# An antibody Fv against a PucR helix-turn-helix domain

This site poses a problem of mixed chemistry. A loop displays an exposed phenylalanine beside bare backbone groups, while the neighbouring helices intersperse hydrophobic side chains with charged ones. A binder must cover the nonpolar surface and also replace the water it strips from the polar groups.

The target is a PucR C-terminal helix-turn-helix domain-containing protein from Eubacteriales, possibly just one domain of it: MDKNLLHTGISFIENDLNISKTSSYLFLHRNTLIYRLEKIKEILGLDIKTFKDAFIFYISIKSYFISKP

The starting binder is an antibody Fv: VH: EVQLVESGGGLVQPGGSLRLSCAASGYTLSGSIMNWVRQAPGKGLEWVGMIDFDDSRTRYNQKFKDRFTISVDKSKNTLYLQMNSLRAEDTAVYYCARSTEERPYGPFEYWGQGTLVTVSS VL: DIQMTQSPSSLSASVGDRVTITCRASKTIYLGLAWYQQKPGKAPKLLIYSADDLESGVPSRFSGSGSGTDFTLTISSLQPEDFATYYCQQGSSEEPTFGQGTKVEIK

All structures and binding effects here are predicted by computer, and none is measured. Numbering is sequential along each chain, with no antibody numbering scheme applied. Binder residues are labelled heavy or light, and each variant is built from and compared with the best design so far, the incumbent.

## Heavy R59M + light D52S

Heavy R59, in CDR-H2, lies against target F27 and hydrogen-bonds to the backbone of target S24. Light D52, in CDR-L2, forms a salt bridge with target K3. The prediction for this pair is weakened binding relative to the starting design.

Methionine keeps the F27 contact but has no side-chain donor, and serine only grazes K3. Either polar loss could contribute.

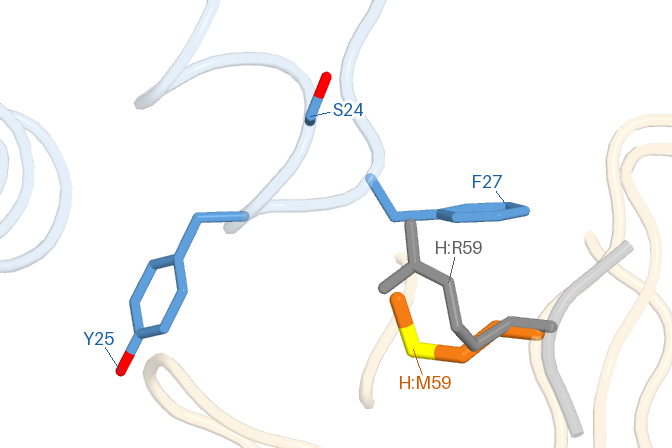
Heavy R59M beside target S24, Y25 and F27, with the old side chain gray, the new one orange and target residues blue, as in all close-ups. Only one of the repeated predictions is pictured each time, with dashes for its possible hydrogen bonds; the discussion ignores those that don't recur across predictions.

## Light Y30S + light E55Q

Light Y30, in CDR-L1, rests against target I10, K62 and F65 and hydrogen-bonds to E14 and K62. Light E55, in CDR-L2, has no lasting target contact. The computed binding outlook is negative.

Serine finds a hydrogen bond to target H7 but gives up the tyrosine's contacts, while the glutamine remains uninvolved. The likelier cost is the tyrosine, whose ring and hydroxyl together suit this partly hydrophobic, partly charged patch.

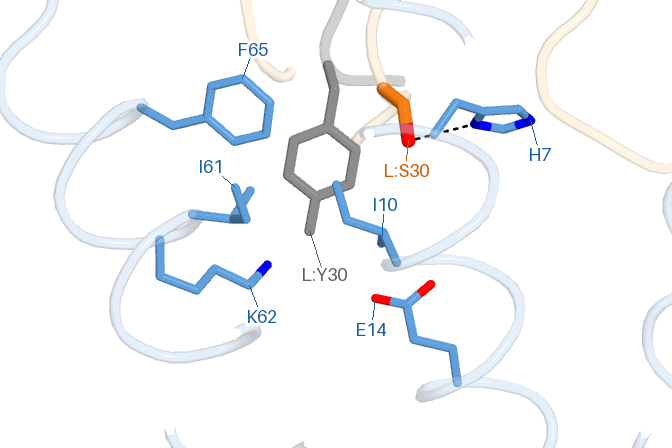
Light Y30S with target H7, I10, E14, I61, K62 and F65.

## Heavy R57G + heavy Y105W

Heavy R57, in CDR-H2, flanks target F27. Heavy Y105, in CDR-H3, touches target L26 and F27 and hydrogen-bonds to the Y25 backbone. With these mutations, predicted binding suffers greatly.

Tryptophan still meets L26 and F27, but bonds to the L26 backbone instead, and glycine scarcely reaches F27. New hydrogen bonds from heavy D52 to target H29 and heavy R59 to target S24 do not compensate. Uncovering F27 may be costly, as may fitting a larger ring beside it.

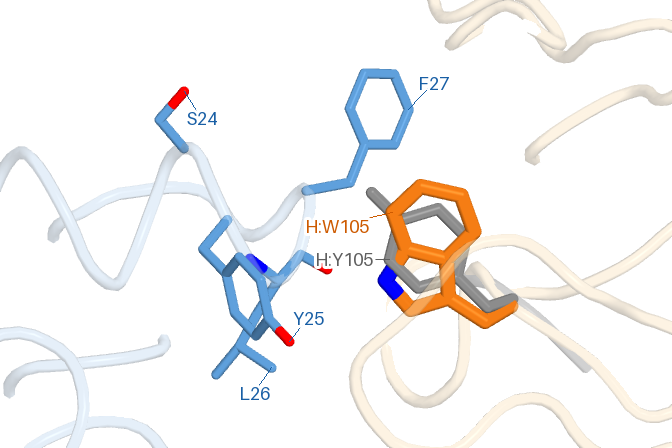
Heavy Y105W with target S24, Y25, L26 and F27.

## Light I29S + light S50I

Light I29, in CDR-L1, makes no persistent contact. Light S50, in CDR-L2, touches target K3 and hydrogen-bonds to it through its own backbone. The resulting variant is predicted to be a tighter binder than the incumbent.

Isoleucine stays against K3 without the hydrogen bond, and the new serine does not engage the target. The light D52 salt bridge and the packing of light S92 against target H7 also disappear. These contacts do not explain the gain. Both mutations are carried forward.

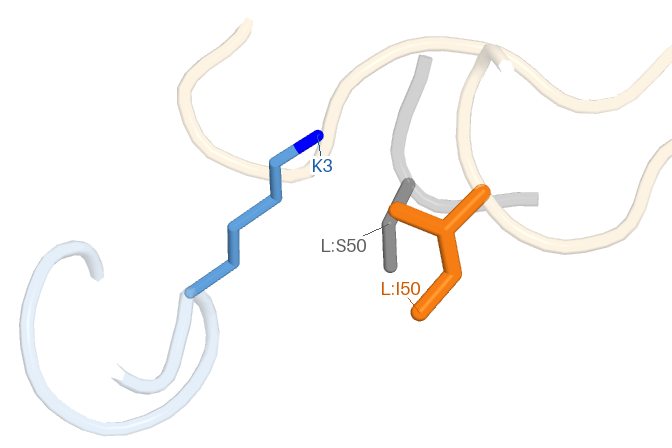
Light S50I beside target K3.

## Heavy G106L + light S92A

Heavy G106, in CDR-H3, has no regular partner on the target. The backbone of light S92, in CDR-L3, hydrogen-bonds to target H7. The pair is predicted to be affinity-reducing.

Leucine brushes target L26 and F27, the alanine backbone bonds to target Y25 instead of H7, and heavy R103 loses a hydrogen bond to target N4. The serine hydroxyl may help shape its loop, but the two mutations cannot be separated here.

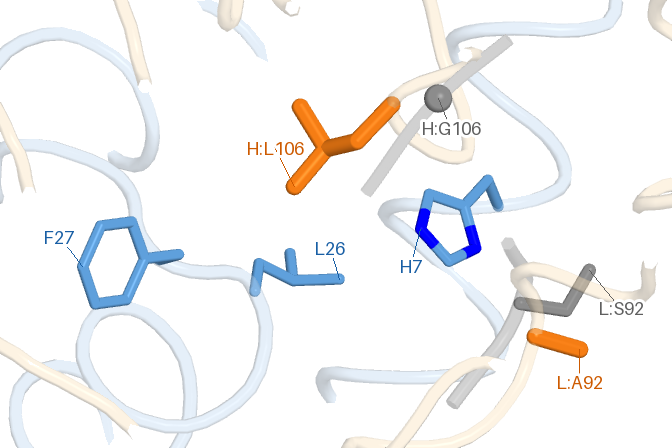
Light S92A and heavy G106L with target H7, L26 and F27.

## Light I50S + light E94R

Light I50 sits against target K3, and light E94, in CDR-L3, against target Y25. With both mutations in place, the modelled binder roughly matches the incumbent.

The restored serine regains its backbone bond to K3, arginine takes over the Y25 contact, and heavy R103 loses its bond to target N4. Either long side chain can apparently lie along the tyrosine ring, although opposing effects could be cancelling. The incumbent stays.

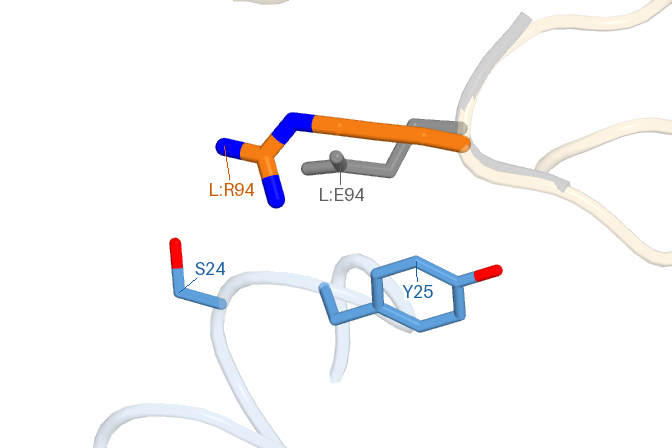
Light E94R with target S24 and Y25.

## Heavy G106L + light I50S

Heavy G106 still lacks a stable contact, and light I50 touches target K3. The prediction is improved binding relative to the incumbent.

The serine touches K3 and bonds to it through its backbone, while leucine only skims target L26 and F27. The pose, however, shifts. Heavy R59 gains a bond to the target Y25 backbone, and heavy E101 meets target L28 and makes a backbone bond to N4. Heavy R103 leaves N4, and heavy E102 loses its backbone bond to target R36.

Replacing a flexible glycine may reshape CDR-H3, though leucine is not tested alone. Its earlier setback may then reflect light S92A. The new incumbent differs from the start by heavy G106L + light I29S.

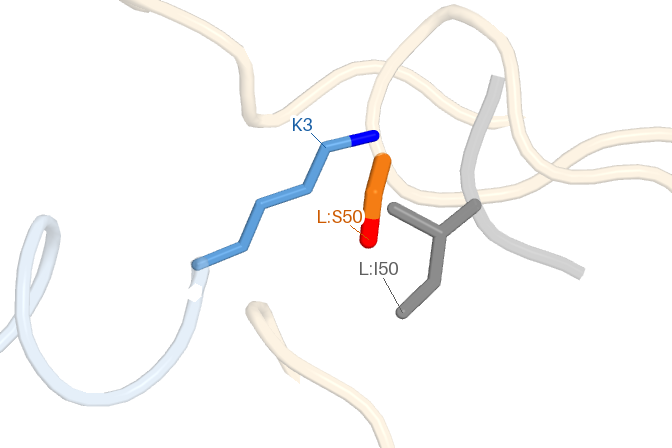
Light I50S beside target K3.

## Heavy R57L + light Y30R

Heavy R57 borders target F27, while light Y30 covers target I10, E14, K62 and F65, hydrogen-bonding to the charged pair. The computed binding outlook is strongly negative.

No reliable pose emerges, so new contacts cannot be assigned. Arginine in place of the tyrosine would remove an aromatic ring and bring positive charge near K62. Leucine may be a poor substitute for arginine's long, flat-ended side chain beside F27.

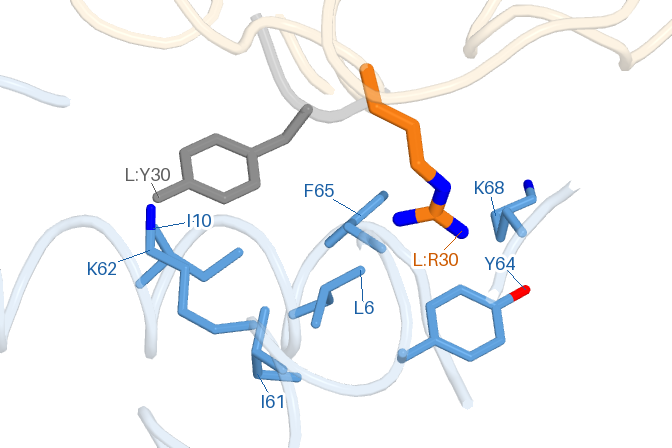
Light Y30R laid onto the incumbent's pose, with target L6, I10, I61, K62, Y64, F65 and K68.

## Light D52E + light D53E

Both CDR-L2 aspartates form salt bridges with target K3. When they become glutamates, predicted binding suffers badly.

The salt bridges survive, but light S50 loses its backbone bond to K3. An extra methylene on each acid may displace the lysine or strain the loop. The visible change is small for so large an effect, but conserving charge evidently does not suffice.

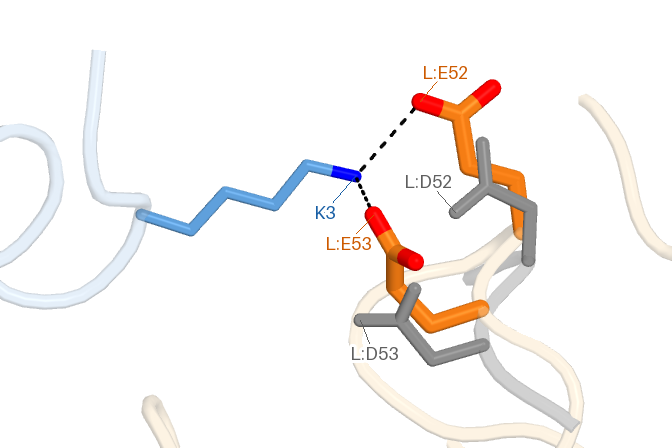
Light D52E and light D53E beside target K3.

## Heavy M50H + heavy P104A

Heavy M50, in CDR-H2, lies against target F27. Heavy P104, in CDR-H3, began beside target F27 and L28 but now touches K3 and N4. This variant is expected to be a much looser binder than the incumbent.

The complex cannot be modelled with confidence. Histidine would put a rigid, polar ring where pliable methionine meets F27, and alanine would release proline's restraint on the loop. Either could be responsible.

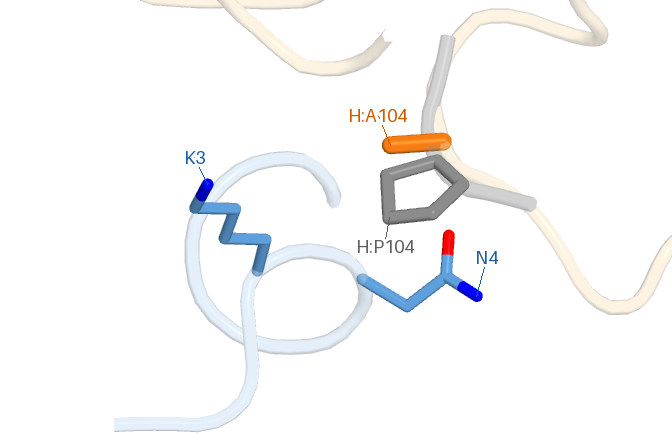
Heavy P104A laid onto the incumbent's pose, with target K3 and N4.

## Heavy P104V + light L31G

Heavy P104 touches target K3 and N4, and light L31, in CDR-L1, touches target K3 and F65. The pair is computed to be strongly affinity-reducing.

Valine meets target N4, H7, L26 and R36, with a backbone bond to N4, whereas glycine loses hold of the target. Heavy E101 trades its N4 bond for one to target H29, and light S67, in the framework, leaves target K68. Valine's wider contacts may signal a rearranged loop. Both proline replacements are consistent with a need for rigidity, though losing the leucine may also matter here.

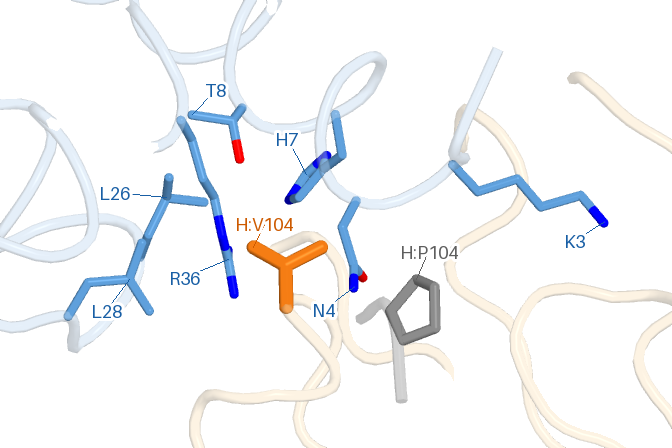
Heavy P104V with target K3, N4, H7, T8, L26, L28 and R36.

## Heavy L106A + light G91S

Heavy L106 only grazes target L26 and F27, as light G91, in CDR-L3, does target H7. With these mutations in place, the binder is predicted to about match the incumbent.

Alanine makes no lasting contact, serine stays at the fringe of H7, and heavy E101 loses its backbone bond to target N4. Leucine's bulk thus seems dispensable, which fits the idea that any benefit comes from replacing glycine. Neither mutation is kept.

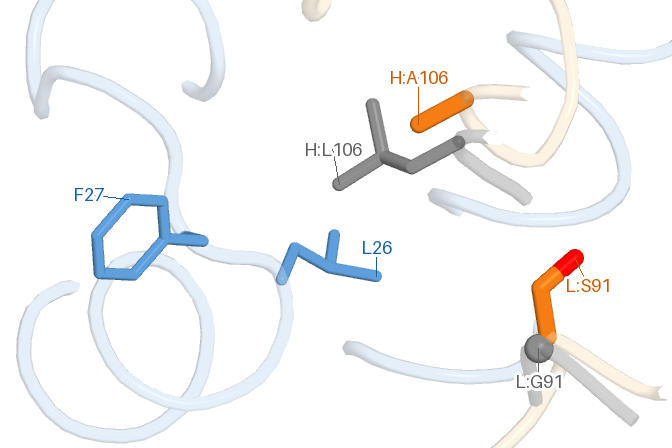
Heavy L106A and light G91S with target L26 and F27.

## Heavy E102L + light Y30R

Heavy E102, in CDR-H3, makes a backbone hydrogen bond to target N4, and light Y30 spans target I10, E14, K62 and F65. The prediction is greatly weakened binding relative to the incumbent.

No dependable pose is found. Leucine could in principle keep a backbone bond, but it removes an acid from a basic neighbourhood. Every variant lacking the tyrosine has lost ground, which implicates it, although each carries a second mutation.

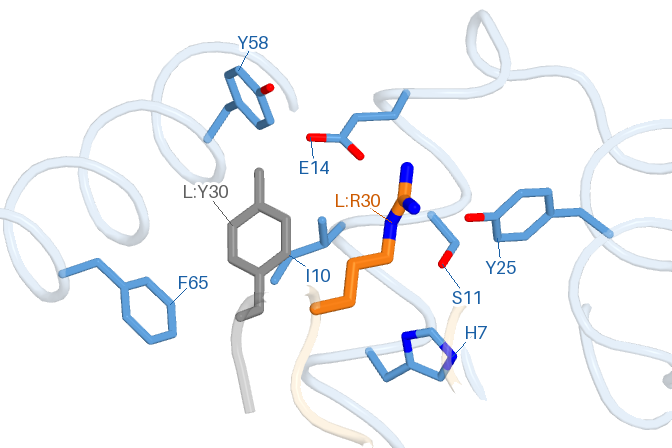
Light Y30R laid onto the incumbent's pose, with target H7, I10, S11, E14, Y25, Y58 and F65.

## Heavy R59K + light S92Y

Heavy R59 lies against target F27 and bonds to the backbones of S24 and Y25. Light S92 now directs its own backbone bond to target Y25. The modelled binding outlook is negative.

Lysine keeps F27 and S24 but loses Y25, and tyrosine exchanges the serine's bond for contact with target H7 and I10. Heavy E101 also loses its bond to target N4, and light S67 its contact with K68. Taken with the methionine variant, this suggests that arginine's broad guanidinium group suits this stretch of backbone, though the bulky tyrosine may share the cost.

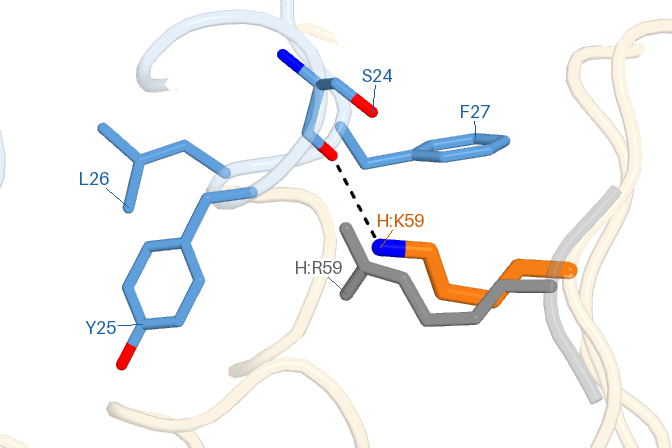
Heavy R59K with target S24, Y25, L26 and F27.

## Light S29I + light E94R

Light S29 has no persistent target contact, and light E94 rests against target Y25. The resulting variant is predicted to bind more tightly than the incumbent.

Arginine keeps the Y25 contact and adds a hydrogen bond to target S24. The restored isoleucine does not engage the target, and light S67 leaves target K68. The S24 bond was absent when light E94R appeared in a neutral pair, so the shifted pose may bring it within reach. Isoleucine could also help by supporting CDR-L1. Both mutations are kept.

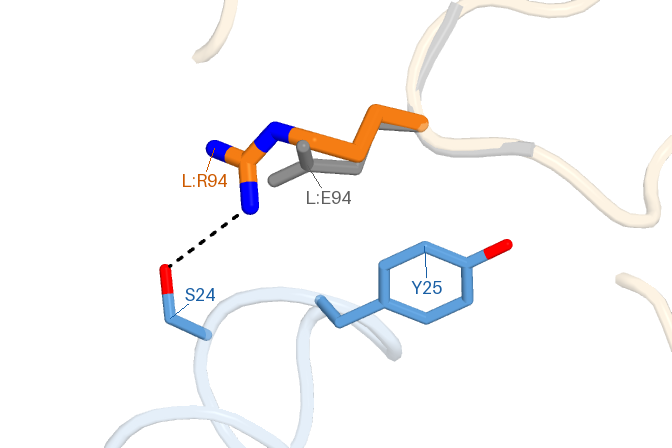
Light E94R with target S24 and Y25.

## The resulting design

The best design differs from the start only by heavy G106L + light E94R. It is predicted to bind far better, with a confidently modelled interface.

Its sequence is: VH: EVQLVESGGGLVQPGGSLRLSCAASGYTLSGSIMNWVRQAPGKGLEWVGMIDFDDSRTRYNQKFKDRFTISVDKSKNTLYLQMNSLRAEDTAVYYCARSTEERPYLPFEYWGQGTLVTVSS VL: DIQMTQSPSSLSASVGDRVTITCRASKTIYLGLAWYQQKPGKAPKLLIYSADDLESGVPSRFSGSGSGTDFTLTISSLQPEDFATYYCQQGSSREPTFGQGTKVEIK

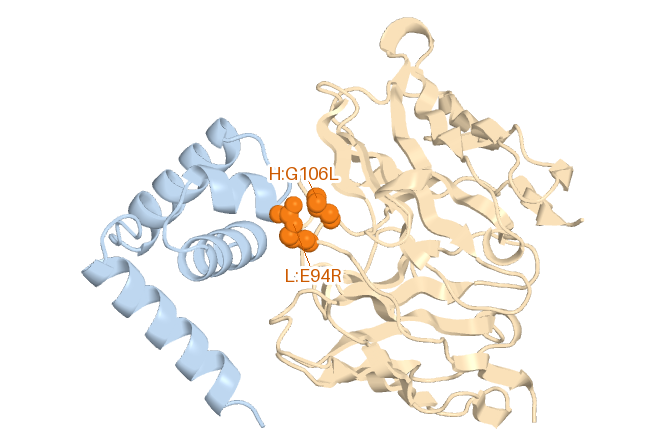
The whole final complex, with the target pale blue, the binder pale orange and side chains that differ from the start as orange spheres.

## What this target wants

Because mutations come in pairs, preferences at single positions remain inferences. The predictions favor enclosing target F27 with heavy I33, M50, D52, R57 and R59, while heavy D52 and D55 hydrogen-bond to target H29. Arginine is favored at heavy 59 for the S24 and Y25 backbone, and at light 94 when it can reach S24.

On the helices, the predictions favor tyrosine at light 30 for target I10, E14, K62 and F65, leucine at light 31 for K3 and F65, and short acids at light 52 and 53 for K3. A small serine suits light 92. In CDR-H3, they favor proline at heavy 104, tyrosine at heavy 105, and leucine or alanine at heavy 106, with the backbone of heavy E101 and E102 engaging target N4.

The changes to avoid are shortening the side chains around F27 or placing histidine at heavy 50, removing the light 30 ring, lengthening the acids beside K3, and replacing the CDR-H3 proline. Preserving a charge or adding contacts does not by itself improve predicted binding.